The target was a DUF386 domain-containing protein from a Kiritimatiellaceae bacterium.

Target sequence: MVLDQLAHHPLYHSLHSRFAAAFDFLVQPHLDQLESGSHILEQEFLTAIVAREHGRSLREGKLEAHERFIDIQYLISGNESIGWAPSQDLTPTAPYDAERDLIFFNEPPQTTVQLRPGDFTIFWPRDAHLPLVGEGPIHKIILKVSIET

Starting binder sequence: QSKKEIKYYMKQYKIAQKERDKIEAKIAASDDDEENEKLEKEAPKIYFLLFLLKLKLKRLMRQQ

Predicted structure:
């Protein structure tokens, strides 16, 4: 997994052919004024999800992982922590949901990382994560980047 | 066909840049809170359009 500040995004562009476009989306002016919901940047390969949610306790959520997409999760405002564990150490609660690209796990996170506004994380399929841990409103972007290059 | 698409999207990009410049000029010149609130609602739409047009052009040029 990666945790870093948006200003450092050029360091990560070589990791995937679509990361440059994903980070270019995040640096656009007025990002915080985009409407909630899905914004398709490249059909089937790159989607930005604008989320306005409320924080939850760690116990209210489950670790999740994806098989077909990499997550770039960027915090616009609020206080969010995200639980993390390597997926290989976890036991799925159910078979992979191919329609949603989701697997869930009942184990607690190995660690929790705290984000400040302007921080992002990158989660590969091997990175199980438990998002939206915190109190109050959370405004964030989730970029779904296809593992295909 | 691809050269025609590039020409079309370059034209749309220039139009969108002019609309962005108009909005920015109005924001810079205006002291009216109601007008500025309306302009701030329109600004993200034009910047997102510029992003999409730029991304589309980059993909079309890469296919050349």
């Amino acid at each position: 997994m990666v945790l870093d500040q948006l200003a450092h995004h050029p360091l990560y562009h070589s990791l995937h052919s679509r990361f440059a476009a994903a980070f270019d989306f995040l640096v656009q002016p007025h990002l915080d004024q985009l409407e909630s919901g899905s914004h398709i940047l490249e059909q089937e390969f790159l989607t930005a999800i604008v989320a306005r949610e409320h924080g939850r306790s760690l116990r209210e959520g489950k670790l999740e992982a994806h098989e077909r997409f990499i997550d770039i999760q960027y915090l616009i405002s609020g206080n969010e922590s995200i639980g993390w564990a390597p997926s290989q150490d976890l036991t799925p609660t159910a078979p992979y949901d191919a329609e949603r690209d989701l697997i869930f796990f009942n184990e607690p996170p190995q660690t929790t990382v705290q984000l400040r506004p302007g921080d992002f994380t990158i989660f590969w399929p091997r990175d199980a994560h438990l998002p939206l841990v915190g109190e109050g409103p959370i405004h964030k972007i989730i970029l779904k980047v296809s593992i295909e290059t | 066909q691809s050269k025609k698409e590039i020409k079309y999207y370059m034209k749309q990009y220039k139009i969108a840049q002019k609309e962005r410049d108009k909005i920015e000029a109005k924001i810079a010149a205006s002291d009216d809170d109601e007008e500025n609130e309306k302009l701030e609602k329109e600004a993200p739409k034009i910047y997102f359009l510029l992003f999409l047009l730029k991304l589309k052009l980059k993909r079309l040029m890469r296919q050349q």

Every structure and outcome here was predicted by computer, and none was tested in the laboratory.

## Candidate 1: positions 40, 43 and 51

We begin with Glu40→Gln + Ala43→Ser + Phe51→Met, all in the binder's second helix. Glu40 grazed the target's Gln33, Ala43 rested against its His30, and Phe51 lay against its Asp24, Phe25 and Leu41.

Together, these replacements sharply reduced predicted affinity, and the starting design remained the baseline. The candidate could not be placed reliably on the target. Losing the aromatic ring may have mattered, but no single replacement could be blamed.

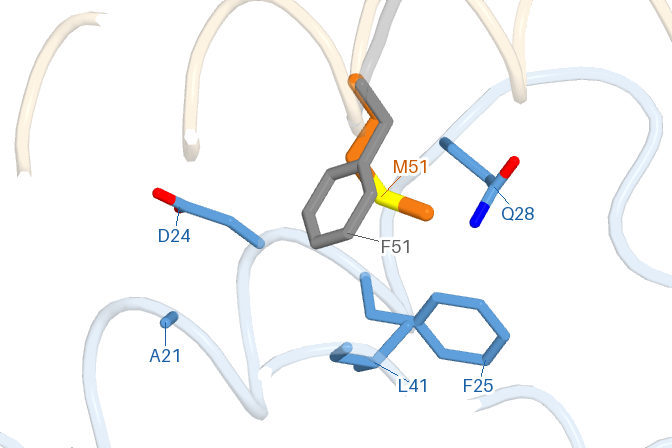
Phe51→Met, overlaid on the baseline's pose, with the old side chain in gray, the new one in orange, and target residues including Asp24, Phe25 and Leu41 in blue. In every panel, a dashed line is a polar contact in that particular model; the text counts only contacts that most of the models share.

## Candidate 2: position 51

Next came Phe51→Glu, again replacing the ring that met the target's Asp24, Phe25 and Leu41.

The modelled interface was far less stable, and the baseline stood. No dependable binding arrangement emerged. Glutamate probably suited this spot poorly on two grounds: it brought a charge against hydrophobic side chains, and that charge would repel the target's Asp24.

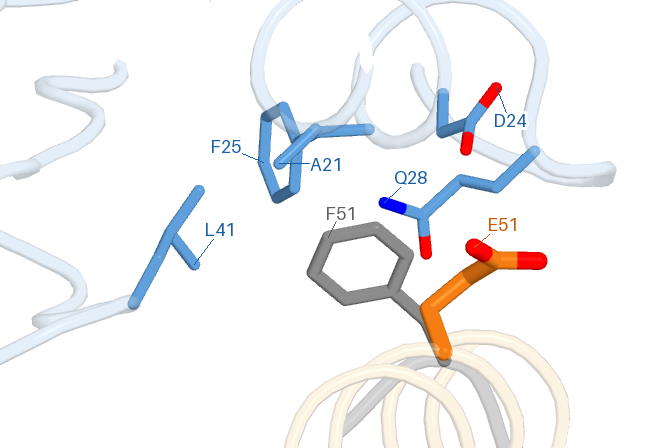
Phe51→Glu, overlaid on the baseline's pose, near the target's Asp24, Phe25 and Leu41.

## Candidate 3: position 47

Tyr47→Arg changed a binder residue that leaned against Pro29 and His30, in a loop of the target.

Under this variant, interaction was predicted to be strongly disfavoured, so it was set aside. The binder's placement became uncertain. Aromatic rings stack well against proline and histidine, and a flexible, charged arginine likely could not supply the same broad, flat face.

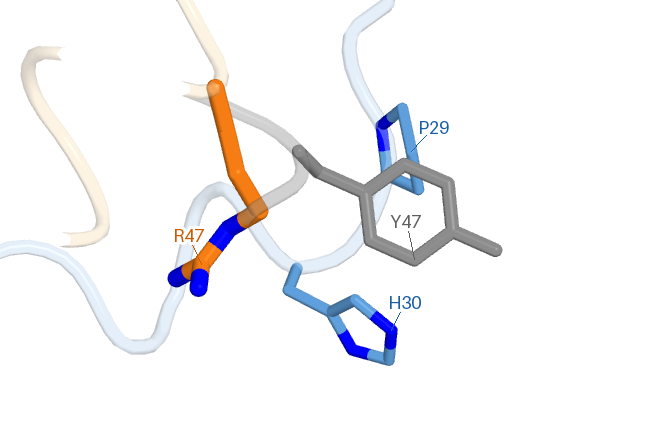
Tyr47→Arg beside the target's Pro29 and His30.

## Candidate 4: position 58

The binder was then altered by Lys58→Thr, in its second helix. The lysine had formed a salt bridge with the target's Asp24.

Its predicted grip was thereby tightened, and this became the baseline. Thr58 made no lasting contact with the target. Elsewhere, the binder's Phe48 lost touch with the target's Leu34, and its Arg59 came near the target's similarly charged Arg18. Those contacts did not explain the gain, though the salt bridge was evidently dispensable.

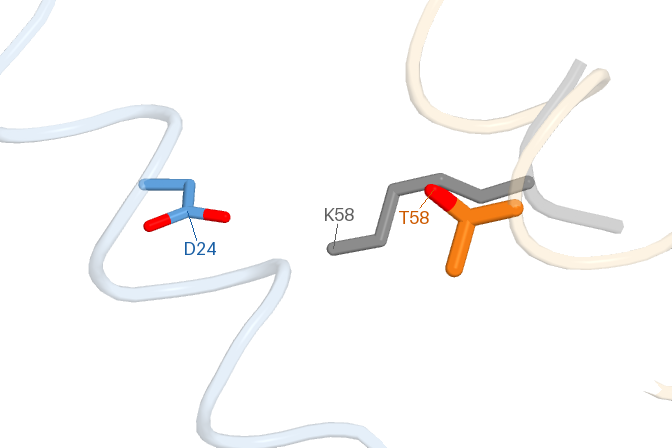
Lys58→Thr with the target's Asp24.

## Candidate 5: position 19

Glu19→Asp shortened a side chain in the binder's first helix that had no regular contact with the target.

The thing to know is that it left the predicted interaction about where it was, and it was not kept. Asp19 also stayed clear of the target. Preserving the charge at a position outside the interface presumably changed little.

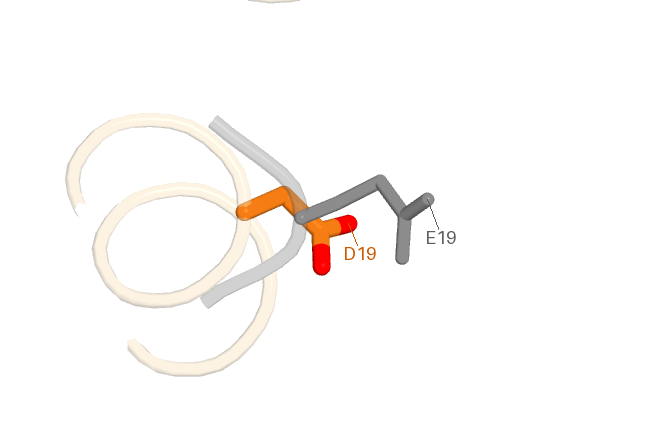
Glu19→Asp, with no target residue close enough to be drawn.

## Candidate 6: position 37

Glu37→Gln removed a negative charge from the binder's second helix, at a residue that did not engage the target.

The replacement was roughly neutral for predicted affinity, and the baseline kept its glutamate. Gln37 found no partner either, suggesting that this charge had little bearing on recognition.

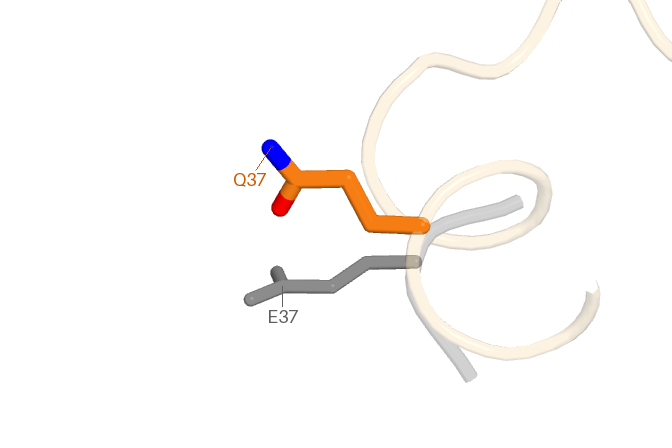
Glu37→Gln, with no target residue within drawing range.

## Candidate 7: positions 47, 48 and 51

Tyr47→Arg + Phe48→Tyr + Phe51→Val changed a cluster of aromatic residues on the binder. Tyr47 met the target's Pro29 and His30; Phe48 met its Phe25, His39 and Leu41; and Phe51 met its Asp24, Phe25 and Leu41.

The interface was predicted to be much less stable, and none of these was retained. The complex had no trustworthy geometry. Arginine at 47 had already been damaging alone and might have been enough here, so the effects of the other replacements remained unresolved.

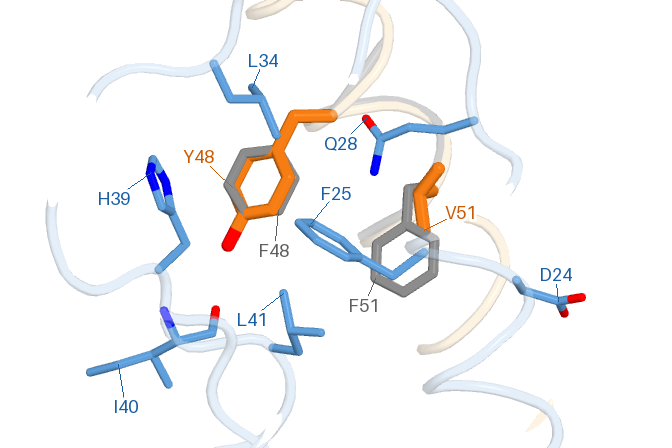
Phe48→Tyr + Phe51→Val, overlaid on the baseline's pose, with target residues including Asp24, Phe25, His39 and Leu41.

## Candidate 8: position 40

Here Glu40→Gln appeared on its own. The binder's glutamate had only brushed the target's Gln33.

Under this variant, the computed interaction was essentially unaffected, and the baseline stayed. Gln40 made a hydrogen bond to the target's His30. Such a bond may earn little at the edge of an interface, where water offers competing partners. The result also suggested that the first candidate's trouble lay in its other replacements.

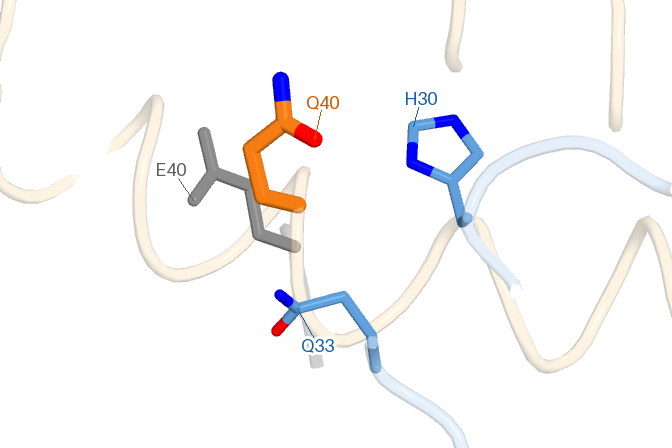
Glu40→Gln near the target's His30 and Gln33.

## Candidate 9: position 48

The binder was altered by Phe48→Tyr, adding a hydroxyl to the ring that sat against the target's Phe25, His39 and Leu41.

Its predicted grip was thereby greatly loosened, and the replacement was dropped. No convincing bound structure resulted. The hydroxyl made the side chain longer and more polar, and this largely hydrophobic patch may have offered it neither room nor a suitable hydrogen-bonding partner.

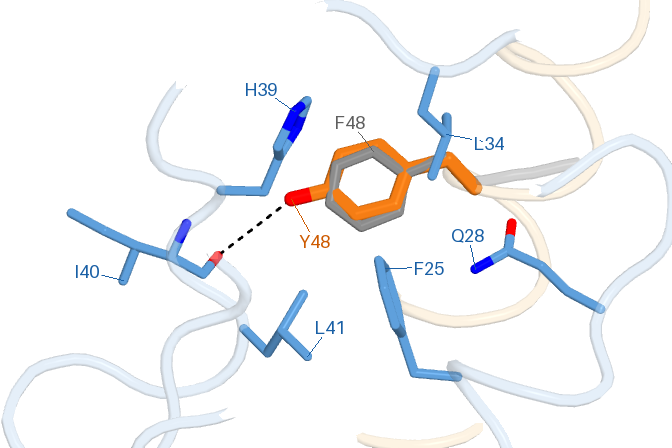
Phe48→Tyr among target residues including Phe25, His39 and Leu41.

## Candidate 10: position 55

Leu55→Phe enlarged a residue farther along the binder's second helix. In the baseline, this leucine lightly touched the target's Ala21, Leu41 and Glu42.

What matters here is that it severely weakened the predicted interaction, so leucine stayed. The binder no longer had a well-defined position on the target. Light contact need not mean a cavity waiting to be filled, and a rigid, wholly nonpolar ring may have fitted badly beside the target's Glu42.

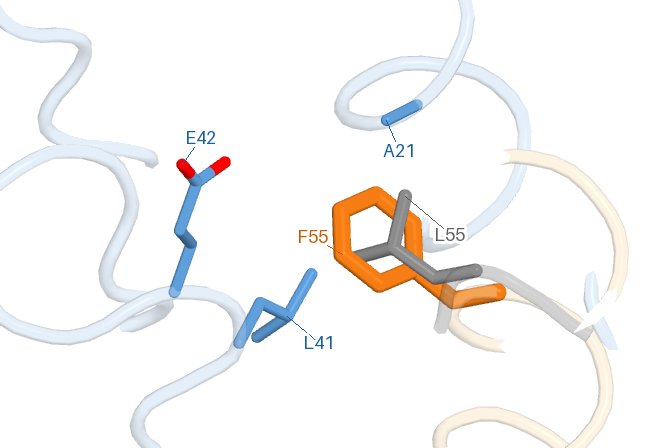
Leu55→Phe near the target's Ala21, Leu41 and Glu42.

## Candidate 11: position 44

Pro44→Asp replaced a proline within the binder's second helix that nestled against the target's His30 and Gln33.

This replacement cut predicted affinity drastically and was not carried forward. It was unclear how the candidate would sit on the target. Aspartate holds its charge close to the backbone, so a snug contact here would probably have stripped it of water without adequate compensation.

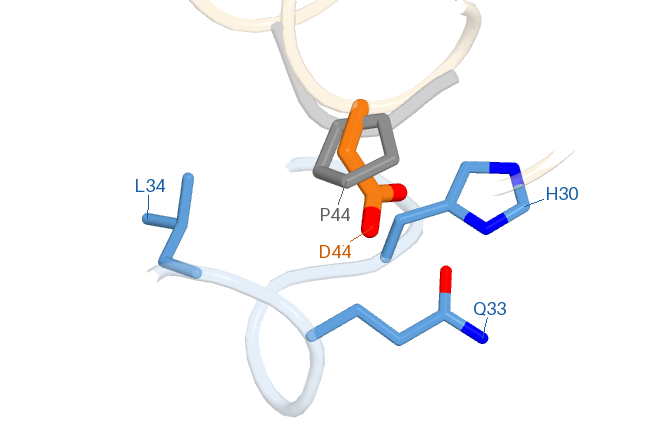
Pro44→Asp, overlaid on the baseline's pose, with the target's His30, Gln33 and Leu34.

## Candidate 12: position 59

Arg59→Gln came near the end of the binder's second helix. The arginine lay against the target's Glu42 and formed a salt bridge with it, while also sitting close to the target's positively charged Arg18.

The modelled interface was less stable, leaving the baseline unchanged. Gln59 still reached Glu42, through a hydrogen bond. Apparently the charge pairing and close fit of arginine were worth more than any relief from repulsion by Arg18.

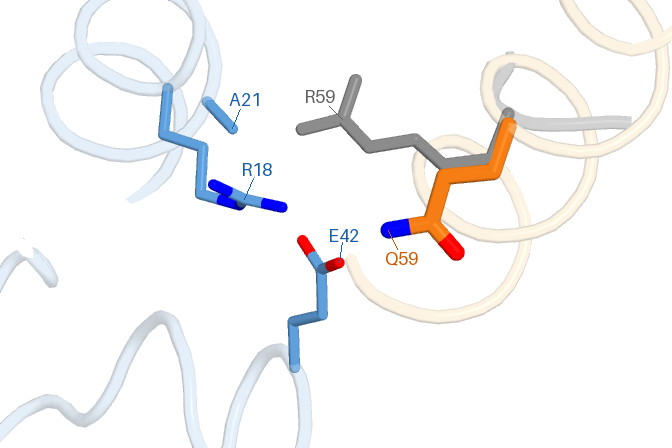
Arg59→Gln with the target's Arg18, Ala21 and Glu42.

## Candidate 13: positions 40, 55 and 59

Now consider Glu40→Arg + Leu55→Tyr + Arg59→Tyr. The binder's Glu40 skimmed the target's Gln33, Leu55 made glancing contact with its Ala21, Leu41 and Glu42, and Arg59 paired with its Glu42, near Arg18.

Under this variant, interaction was predicted to be disfavoured, and the baseline held. Arg40 still just reached Gln33, while Tyr59 lost contact with the target. Tyr55 settled against the target's Ala21, Leu41, Glu42 and Leu46 and hydrogen-bonded to Glu42. Elsewhere, the binder's Glu24 gained a hydrogen bond to the target's His30, and its Pro44 reached the target's Leu34.

The lost salt bridge may have outweighed these additions, although the replacements could not be separated. Notably, a ring could be accommodated at 55 in this combination, perhaps helped by its hydroxyl.

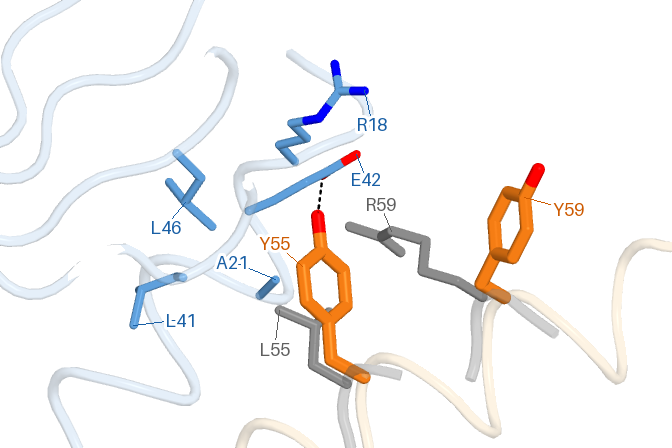
Leu55→Tyr + Arg59→Tyr with the target's Arg18, Ala21, Leu41, Glu42 and Leu46.

## Candidate 14: position 55

The binder was altered by Leu55→Trp, putting the largest side chain where leucine had grazed the target's Ala21, Leu41 and Glu42.

Its expected grip was thereby loosened considerably, and leucine was retained. The bound arrangement was too uncertain to interpret. Tryptophan may have been too broad, and like phenylalanine it lacked the hydroxyl that might have let tyrosine engage Glu42.

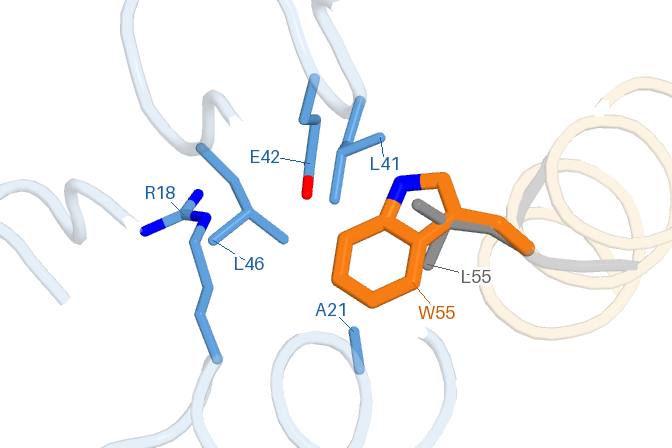
Leu55→Trp, overlaid on the baseline's pose, with target residues including Ala21, Leu41, Glu42 and Leu46.

## Candidate 15: positions 19, 48 and 52

Then came Glu19→Asp + Phe48→Leu + Leu52→Ile. The binder's Glu19 lay away from the target, Phe48 contacted the target's Phe25, His39 and Leu41, and Leu52 rested on that same Leu41.

The point to note is that this combination strengthened the predicted interaction, and all of it entered the baseline. Asp19 remained outside the interface, Leu48 kept contact only with His39, and Ile52 still met Leu41. The binder's Glu24 gained a hydrogen bond to the target's His30, while its Pro44 and Phe51 reached the target's Leu34 and Gln28, respectively.

Glu19→Asp had been neutral alone, which pointed toward the hydrophobic replacements without singling out either. Their altered shapes may have let the binder seat itself more comfortably.

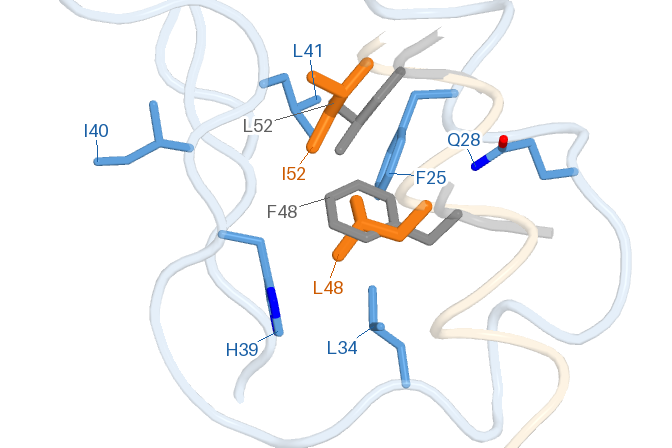
Phe48→Leu + Leu52→Ile with target residues including Phe25, Leu34, His39 and Leu41.

## Candidate 16: position 40

Glu40→Gln returned on the new baseline, where the binder's glutamate now hydrogen-bonded to the target's His30.

The replacement was about neutral with respect to predicted affinity and was not adopted. Gln40 preserved the hydrogen bond and also lay against the target's Gln33. Either side chain could accept a hydrogen bond, which probably made them interchangeable here.

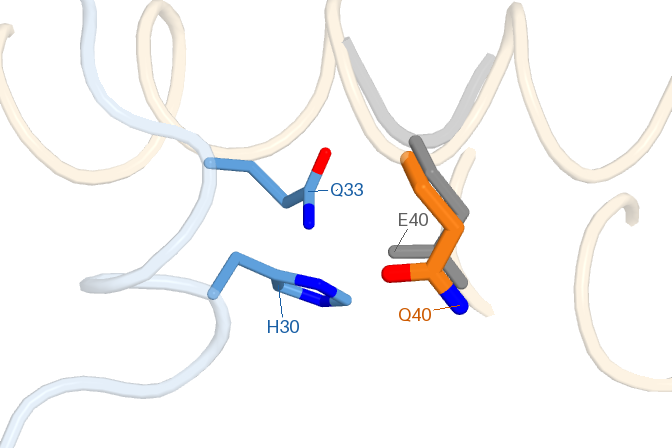
Glu40→Gln beside the target's His30 and Gln33.

## Candidate 17: position 44

Pro44→Ala changed the binder residue that by now touched the target's His30, Gln33 and Leu34.

The resulting interface was predicted to be more stable, and it became the baseline. Ala44 kept those partners. The binder's Glu40 now rested against the target's Gln33, its Leu48 reached the target's Leu34, and its Lys45 formed a salt bridge with the target's Glu35, although its Phe51 left the target's Gln28.

Alanine restored the backbone hydrogen-bond donor that proline lacks, plausibly regularizing the helix. Unlike aspartate, it also kept the contact nonpolar.

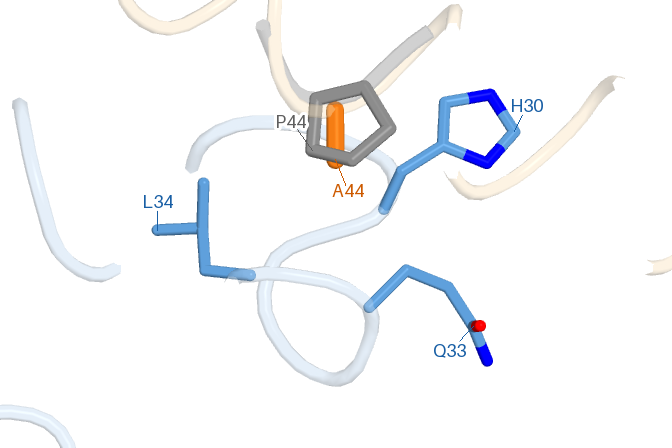
Pro44→Ala with the target's His30, Gln33 and Leu34.

## What the predictions favored

The best design carried Glu19→Asp + Pro44→Ala + Phe48→Leu + Leu52→Ile + Lys58→Thr. It was predicted to bind far better than the starting design, with a confidently modelled interface.

Final binder sequence: QSKKEIKYYMKQYKIAQKDRDKIEAKIAASDDDEENEKLEKEAAKIYLLLFILKLKLTRLMRQQ

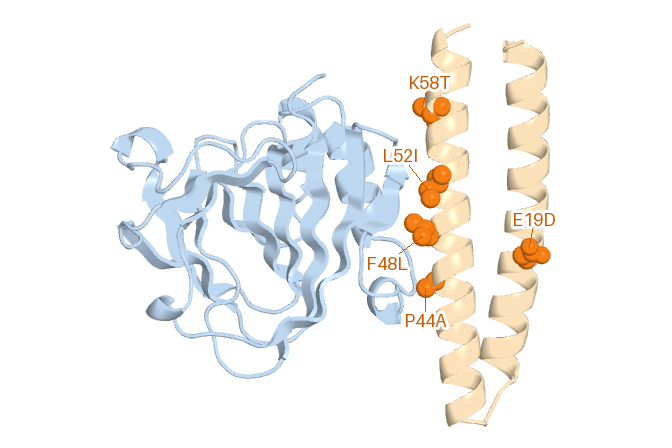
The final complex, with the target in pale blue, the binder in pale orange, and side chains that differ from the start as orange spheres.

For this target, the predictions favored a helix presenting a largely hydrophobic face. The binder's Tyr47 covered the target's Pro29 and His30, and its Phe51 covered the target's Ala21, Asp24, Phe25 and Leu41. Small alanines at 43 and 44 fitted against the target's His30. Leu48 and Ile52, favored as part of a combination, supplied aliphatic contacts to the target's Leu34, His39 and Leu41.

Around that core, the predictions favored arginine at 59, paired with the target's Glu42. The binder's Glu24 and Lys45 added polar links to the target's His30 and Glu35, though neither was tested directly. Position 40 accepted glutamate or glutamine, and position 58 did better with threonine than with a salt-bridging lysine.

The replacements to avoid, according to the predictions, were those that put charge into the core, namely aspartate at 44, arginine at 47 and glutamate at 51, along with tyrosine at 48 and phenylalanine or tryptophan at 55.